User: The target is the Piso0_002136 protein from Pichia sorbitophila.

Target sequence: MFEFIKSWFQAEPVPESIKTEVKSLVDTNNIMVFSKSYCPYCQSTKSLLDKYSKNYKVVELDEVDNGSVMQRALQEMTGQRTVPNVFINKKHIGGNSDLQSLQAKGALASLIK

Starting binder, a 94-residue minibinder: SMEDELDKYYNKALQKKNKYERQLREARRRGDEEEVKKLRNQVVNYKYLMILIKDLKKNPEYAEEEEPPPEYDYVFEMLLEEQKRKEEELARQQ

Predicted structure:
Amino acid sequence: MFEFIKSWFQAEPVPESIKTEVKSLVDTNNIMVFSKSYCPYCQSTKSLLDKYSKNYKVVELDEVDNGSVMQRALQEMTGQRTVPNVFINKKHIGGNSDLQSLQAKGALASLIK
Amino acid sequence: SMEDELDKYYNKALQKKNKYERQLREARRRGDEEEVKKLRNQVVNYKYLMILIKDLKKNPEYAEEEEPPPEYDYVFEMLLEEQKRKEEELARQQ
């Protein structure tokens, strides 16, 4: 947890190649989920999306070499560094609570379509 | 010491939070909805980090964990909902 906290104050800029990769993932997938494989809220998000679509893309940030740098890029793009971090039709939706709120309002099905 | 470093990070997080709170108020006044959303997330980010720092000071055994325990994701989402409610209340006063 100490190194996790320390990483929030890292001064190094996010490489342009990483920003481009993150944007490409968002732009080329109708539903994009940035996730960590051990995260219970990421599993909740996937379970909710499974009700509506089989064609969502997942990147497990804990399983890719540049995952922490991609999280910094996501924070620059959206303000959100946490997972799950969800985009639908190129728009930033947010985390699990944002998806659950859309579901509760009956708005998620039409957004996915 | 780790405690001295944690105190420095807490103060930096507080400074970031206050900066983003000022920017959030400005963006709301302009009606810049996209910037409001980004700045809200940043305010919540640093509130969340301040809680992590306080809890690590109380529970030093967490220092060796690579990530916060999963229950801290719930704390983030709680803070986000609180911030949204606070902003809605302020909008009614304007």

What does the site look like?

Expert: The target's N-terminal stretch offers a hydrophobic patch of M1, F2, F4, I5, W8 and F9. The site continues over its Q75 to T82 segment, Y38 to Y41, H92 and D98. All structures and effects here come from comparing computer predictions, and none is measured. Each trial mutates the best binder so far, the incumbent.

User: The first trial is K12→A + L49→M. In helix 1, K12 rests on target F9; in helix 2, L49 meets target I5, W8 and F9.

Expert: The prediction is about level, so the starting design stays. Both replacements keep those partners, and methionine plausibly supplies the same flexible, greasy surface as leucine.

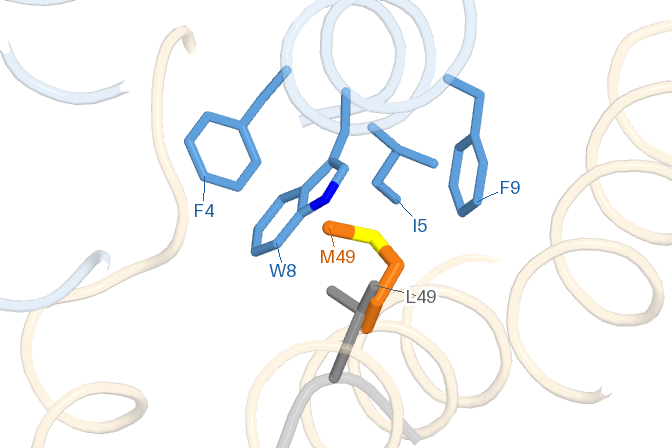
L49→M beside target F4, I5, W8 and F9, with the old side chain gray, the new one orange and the target blue. Here and below, any dashes link polar atoms that lie close in one sampled model; the discussion ignores those that don't recur across predictions.

User: What about E5→I + K37→A? E5 lies against target F2, and K37 in helix 2 hydrogen-bonds to the target's H92 backbone.

Expert: There is no real predicted change. The isoleucine still touches target F2, while the alanine has no lasting contact, suggesting that the lysine's bond is dispensable.

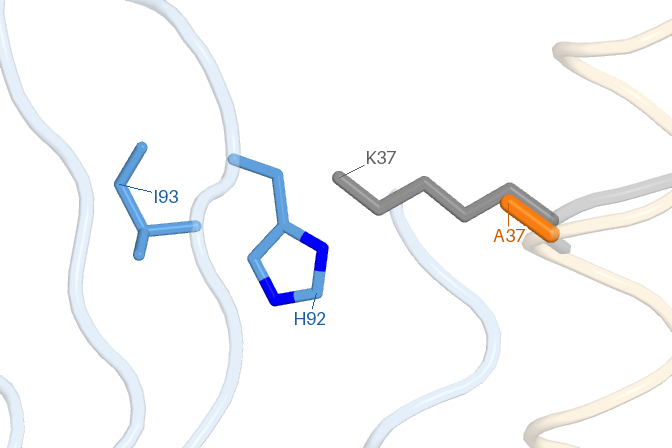
K37→A near target H92 and I93.

User: And N41→D + L49→Y? N41 in helix 2 bonds to the target's T78 backbone and touches its G79 and Q80; L49 sits on the hydrophobic patch.

Expert: That brings a large predicted loss, with no reliable binding pose. Aspartate cannot donate a hydrogen bond as asparagine does, and tyrosine may crowd the patch. Either could be responsible.

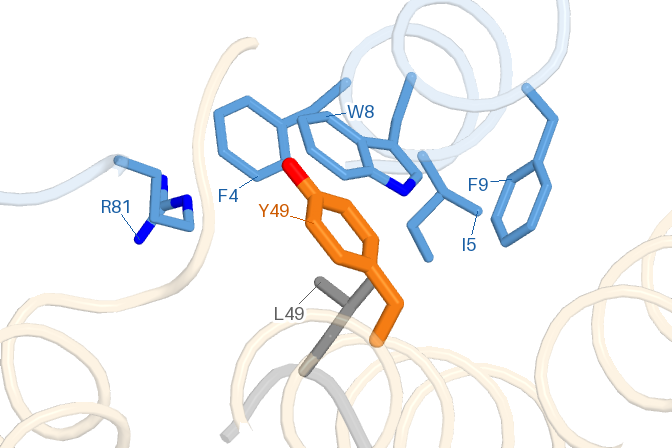
L49→Y among target F4, I5, W8, F9 and R81.

User: How does E66→F + E77→N fare? Loop residue E66 grazes target M1 and F4; E77 in helix 4 grazes target Y41, N96 and S97.

Expert: It comes out behind in the prediction, and its placement is uncertain. Such faint original contacts don't explain the loss.

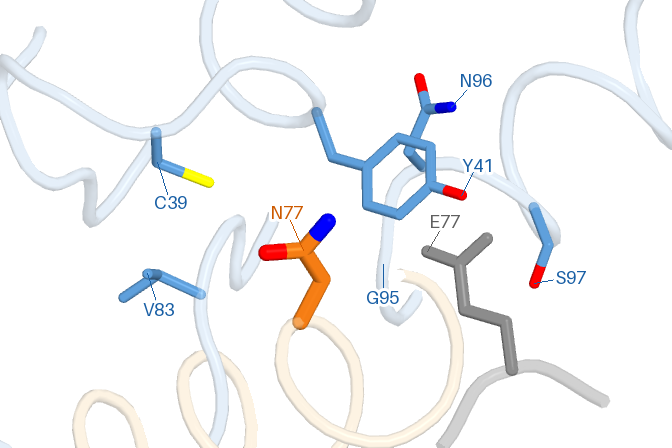
E77→N, overlaid on the incumbent's pose, near target Y41, N96 and S97.

User: Take E65→V + L80→F. Loop residue E65 shares a backbone hydrogen bond with target M1, and L80 in helix 4 just reaches target D98.

Expert: The prediction hardly moves. Valine keeps the bond, which needs no particular side chain, and phenylalanine only brushes target S97 and D98.

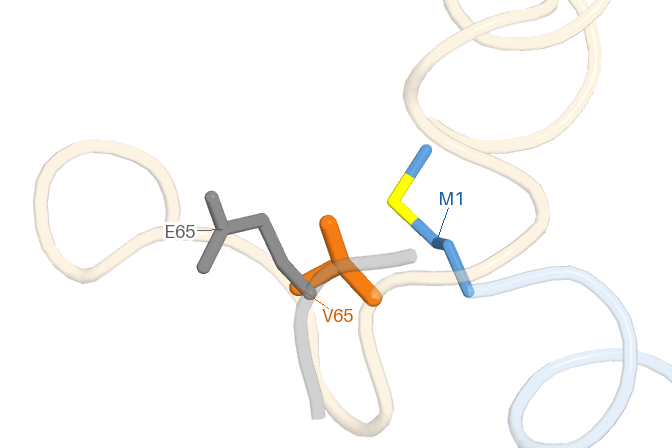
E65→V beside target M1.

User: What of M2→Y + A63→L? The binder's M2 touches target F2, and A63 in helix 3 makes backbone bonds with target M1 and F2.

Expert: They draw level in the prediction. The tyrosine scarcely reaches target F2, while the leucine trades its bond to that residue for packing. Small gains and losses may cancel.

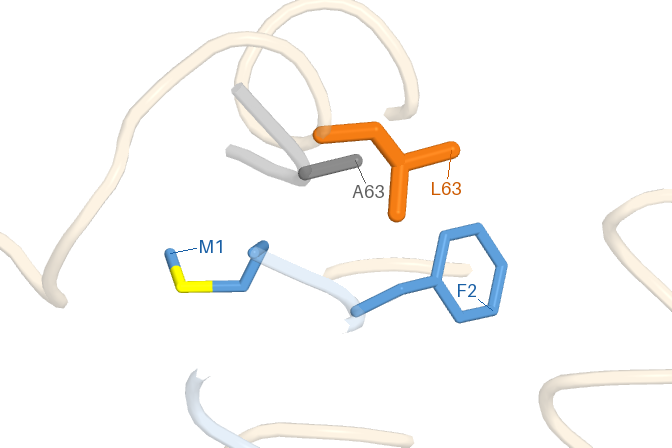
A63→L beside target M1 and F2.

User: Next is Y46→R + Y74→F. Y46 in helix 2 leans on target W8, and Y74 in helix 4 on target Y41.

Expert: This is predicted to diminish binding, and no dependable pose emerges. Arginine may suit the tryptophan less than an aromatic ring does, though the hydroxyl lost at 74 could also matter.

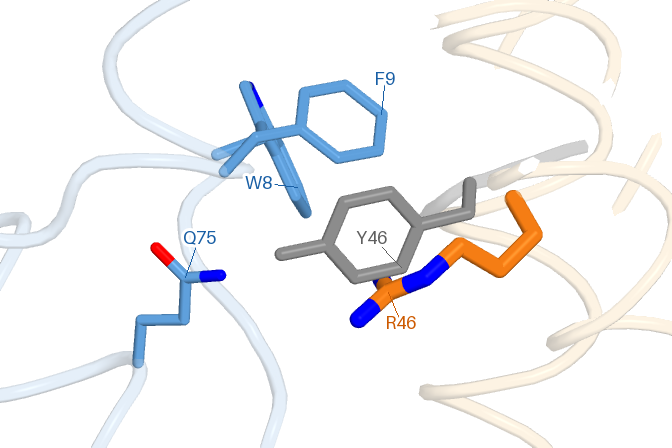
Y46→R near target W8, F9 and Q75.

User: And N45→D + L52→I, both in helix 2? N45 touches target W8 and bonds to the target's G79 backbone; L52 covers target M1, F4 and I5.

Expert: The predicted result is a tie. Aspartate keeps target W8 but loses the bond, and isoleucine retains only target I5. Binder Y46 picks up target F9, perhaps compensating.

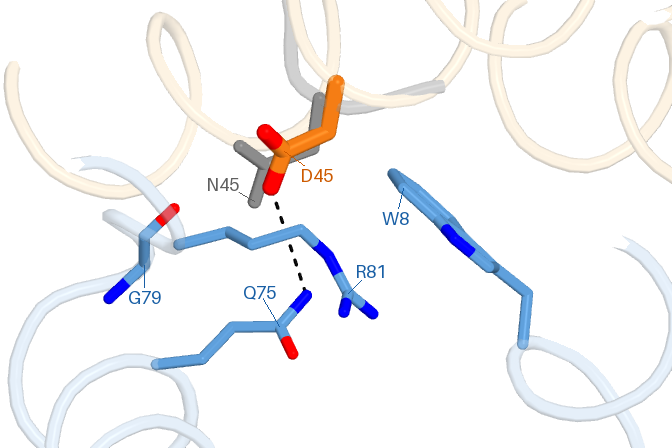
N45→D among target W8, Q75, G79 and R81.

User: How about E5→D + L56→Y? E5 touches target F2, and L56 in helix 2 touches target M1 and F2.

Expert: Predicted binding is essentially unchanged. Aspartate holds its contact and tyrosine adds target I5, but binder residues 62 and 63 lose their backbone bonds to target M1, possibly offsetting that.

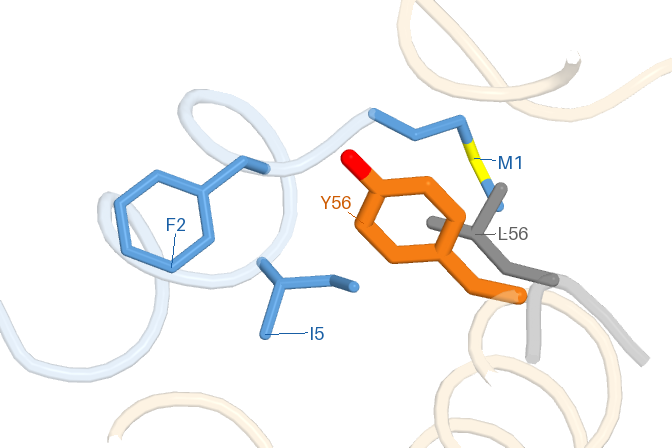
L56→Y against target M1, F2 and I5.

User: Consider N41→D + L80→N. N41 bonds to the target's T78 backbone, and L80 skims target D98.

Expert: It is a predicted loss, without a trustworthy pose. Suspicion falls on an aspartate facing a backbone carbonyl, but the asparagine at 80 is not cleared.

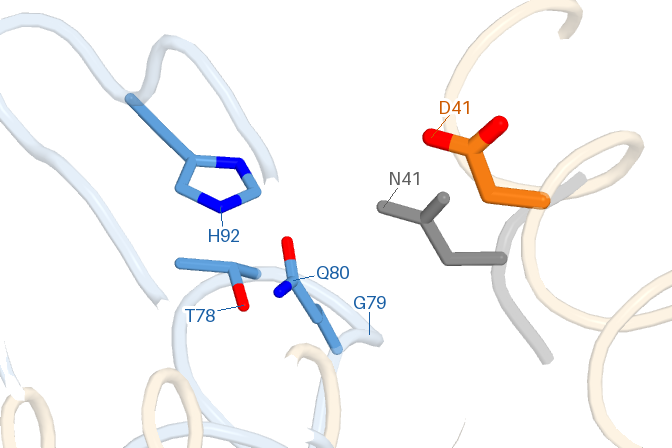
N41→D, overlaid on the incumbent's pose, near target T78, G79 and Q80.

User: What happens with L6→M + Y9→E in helix 1? L6 touches target F2, while Y9 spans target F2, I5, K6 and F9.

Expert: The pair comes out behind in the prediction. Methionine adds target I5, but glutamate keeps only target I5 and F9. Replacing a broad ring with a charge on a hydrophobic surface is the likelier cost.

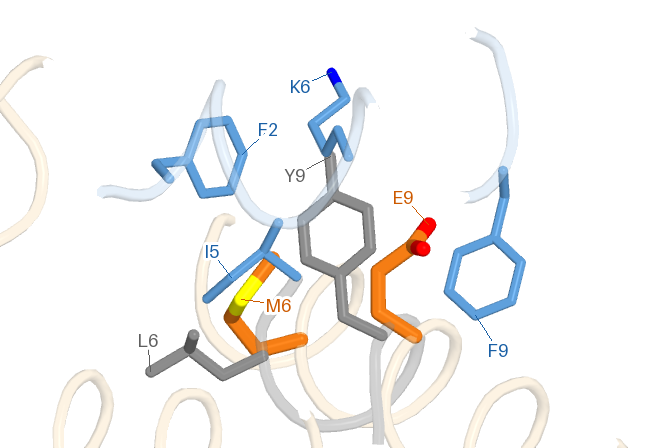
L6→M + Y9→E beside target F2, I5, K6 and F9.

User: And A13→L + A63→S? A13 in helix 1 lightly touches target F9, and A63 has its backbone bonds to target M1 and F2.

Expert: This is predicted to diminish binding sharply, leaving the pose unresolved. Leucine might crowd target F9, or serine might unsettle helix 3, but the contacts don't decide it.

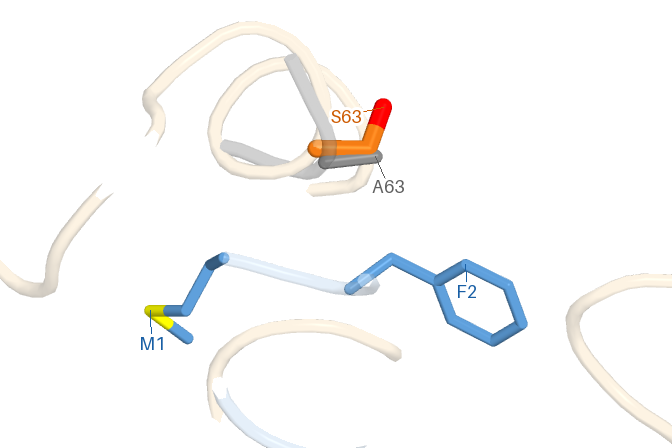
A63→S, overlaid on the incumbent's pose, beside target M1 and F2.

User: What about N41→D + E77→L? N41 lies along target T78 to Q80, and E77 is at the fringe of target Y41, N96 and S97.

Expert: The variant comes out behind in the prediction. Leucine gains packing on target Y41 and T82, but aspartate keeps only target G79, and neighboring binder residues lose target H92, T78 and Q75. Every pairing with N41→D has lost, which implicates it without isolating it.

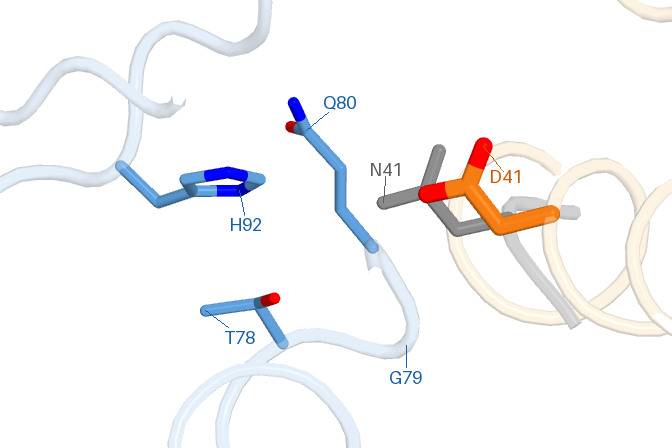
N41→D near target T78, G79, Q80 and H92.

User: Take K38→D + E81→Q. K38 in helix 2 rests on target T78, and E81 in helix 4 grazes target S97.

Expert: The result is a predicted loss, with no settled placement. A short acid may give up lysine's packing and be repelled by target E76, though the glutamine's share is unknown.

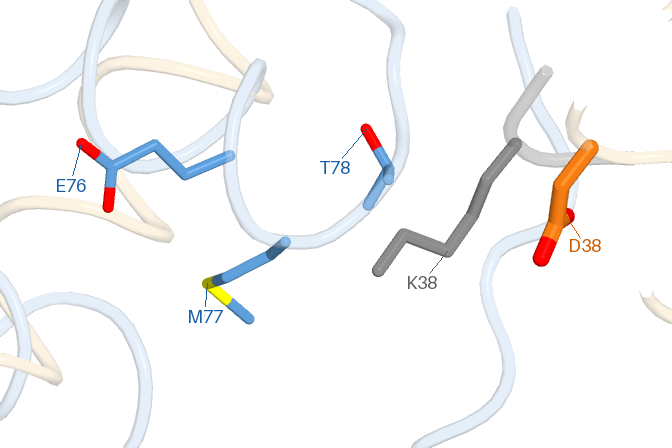
K38→D, overlaid on the incumbent's pose, near target E76, M77 and T78.

User: How does K12→F + P68→R do? K12 touches target F9, and loop residue P68 sits on target M1 and F4.

Expert: It comes out far behind in the prediction, and the pose is unreliable. Proline may brace the loop against that patch in a way arginine cannot; the ring at 12 could also be too bulky.

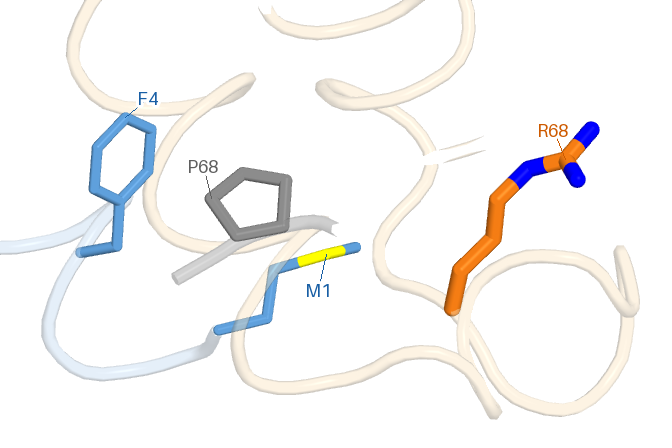
P68→R, overlaid on the incumbent's pose, beside target M1 and F4.

User: And K12→M + K38→F? These lysines contact target F9 and T78, respectively.

Expert: This is a predicted gain and becomes the incumbent. Methionine keeps target F9, and phenylalanine covers target T78 and G79, although binder Q42 loses its bond to target Q75. Uncharged side chains probably bury more easily here, but the credit can't be divided.

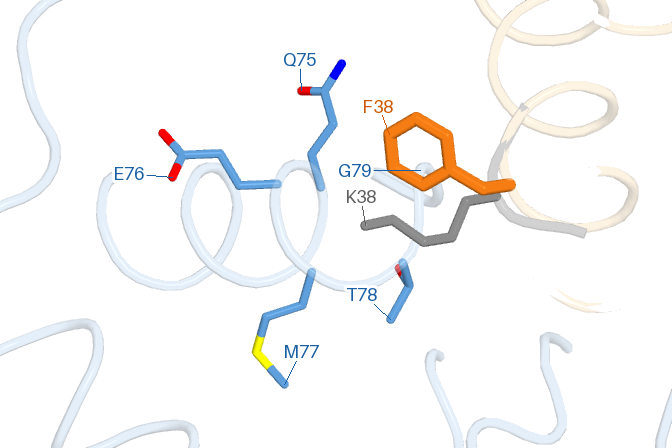
K38→F beside target Q75 to G79.

User: What of Y62→L + L80→Y? Y62 in helix 3 touches target M1 and shares a backbone bond with it; L80 now just brushes target S97.

Expert: The pair is predicted to boost binding, so both mutations carry forward. Leucine preserves the contacts with target M1, while tyrosine packs against and hydrogen-bonds to target D98. Phenylalanine at 80 made no such bond, so the hydroxyl may matter, though the partner mutations differ.

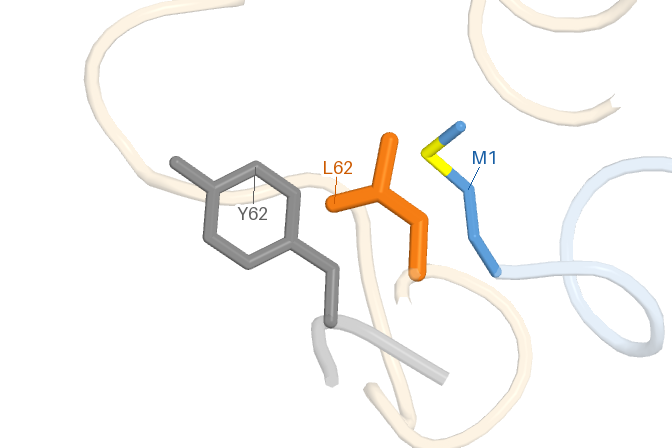
Y62→L beside target M1.

User: Consider D73→F + Y74→A in helix 4. In the incumbent, both make only glancing contact with target Y41.

Expert: This comes out ahead in the prediction and is adopted. Phenylalanine nestles against target Y38, C39, P40, Y41 and V83, and alanine touches target Y41. The ring seems to fill a largely nonpolar nook, perhaps with room freed by its smaller neighbor.

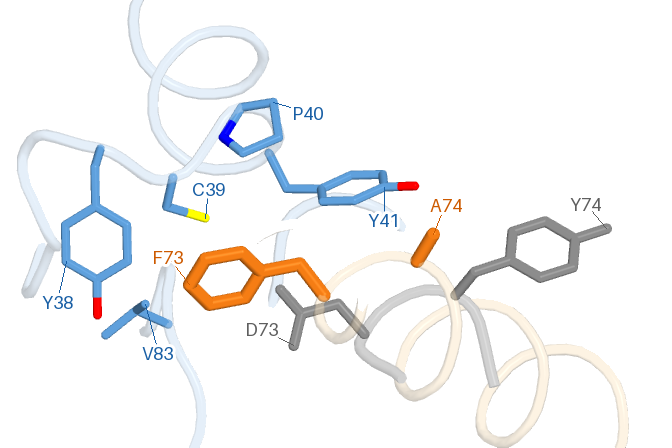
D73→F + Y74→A among target Y38, C39, P40, Y41 and V83.

User: Which design is best overall?

Expert: The one carrying K12→M + K38→F + Y62→L + D73→F + Y74→A + L80→Y. It shows a large predicted gain over the start, with a confidently modelled interface.

Final binder: SMEDELDKYYNMALQKKNKYERQLREARRRGDEEEVKFLRNQVVNYKYLMILIKDLKKNPELAEEEEPPPEYFAVFEMLYEEQKRKEEELARQQ

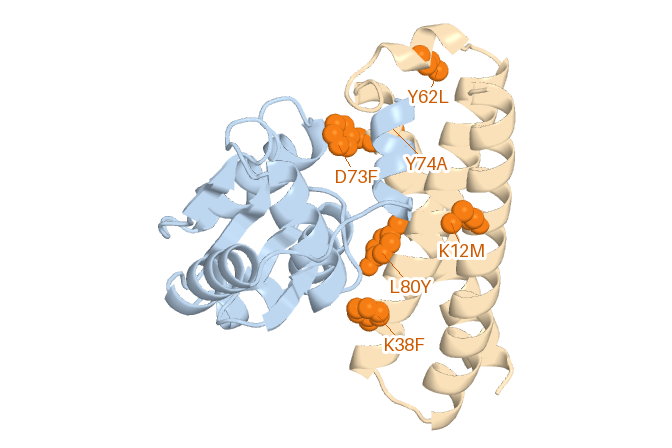
The final complex, with the target pale blue, the binder pale orange and the mutated side chains as orange spheres.

User: So what does this target want from a binder?

Expert: The predictions favor nonpolar cover for the target's N-terminal patch, supplied by binder Y9, M12, Y46, L49, L52, L56, L62 and P68. They also favor aromatic rings at binder 38, over target M77 to G79, and at 73, in the target's Y38 to Y41 nook, with a small residue at 74. Polar anchors complete the interface: binder N41 beside target G79 and Q80, and binder Y80 and K84 bonding to target D98.

Binder positions 5, 37 and 65 appear tolerant. The predictions disfavor designs with acids at binder 9, 38 or 41, arginine at 46 or 68, tyrosine at 49, or A13→L + A63→S. Because every mutation came with a partner, each single-position preference remains an inference.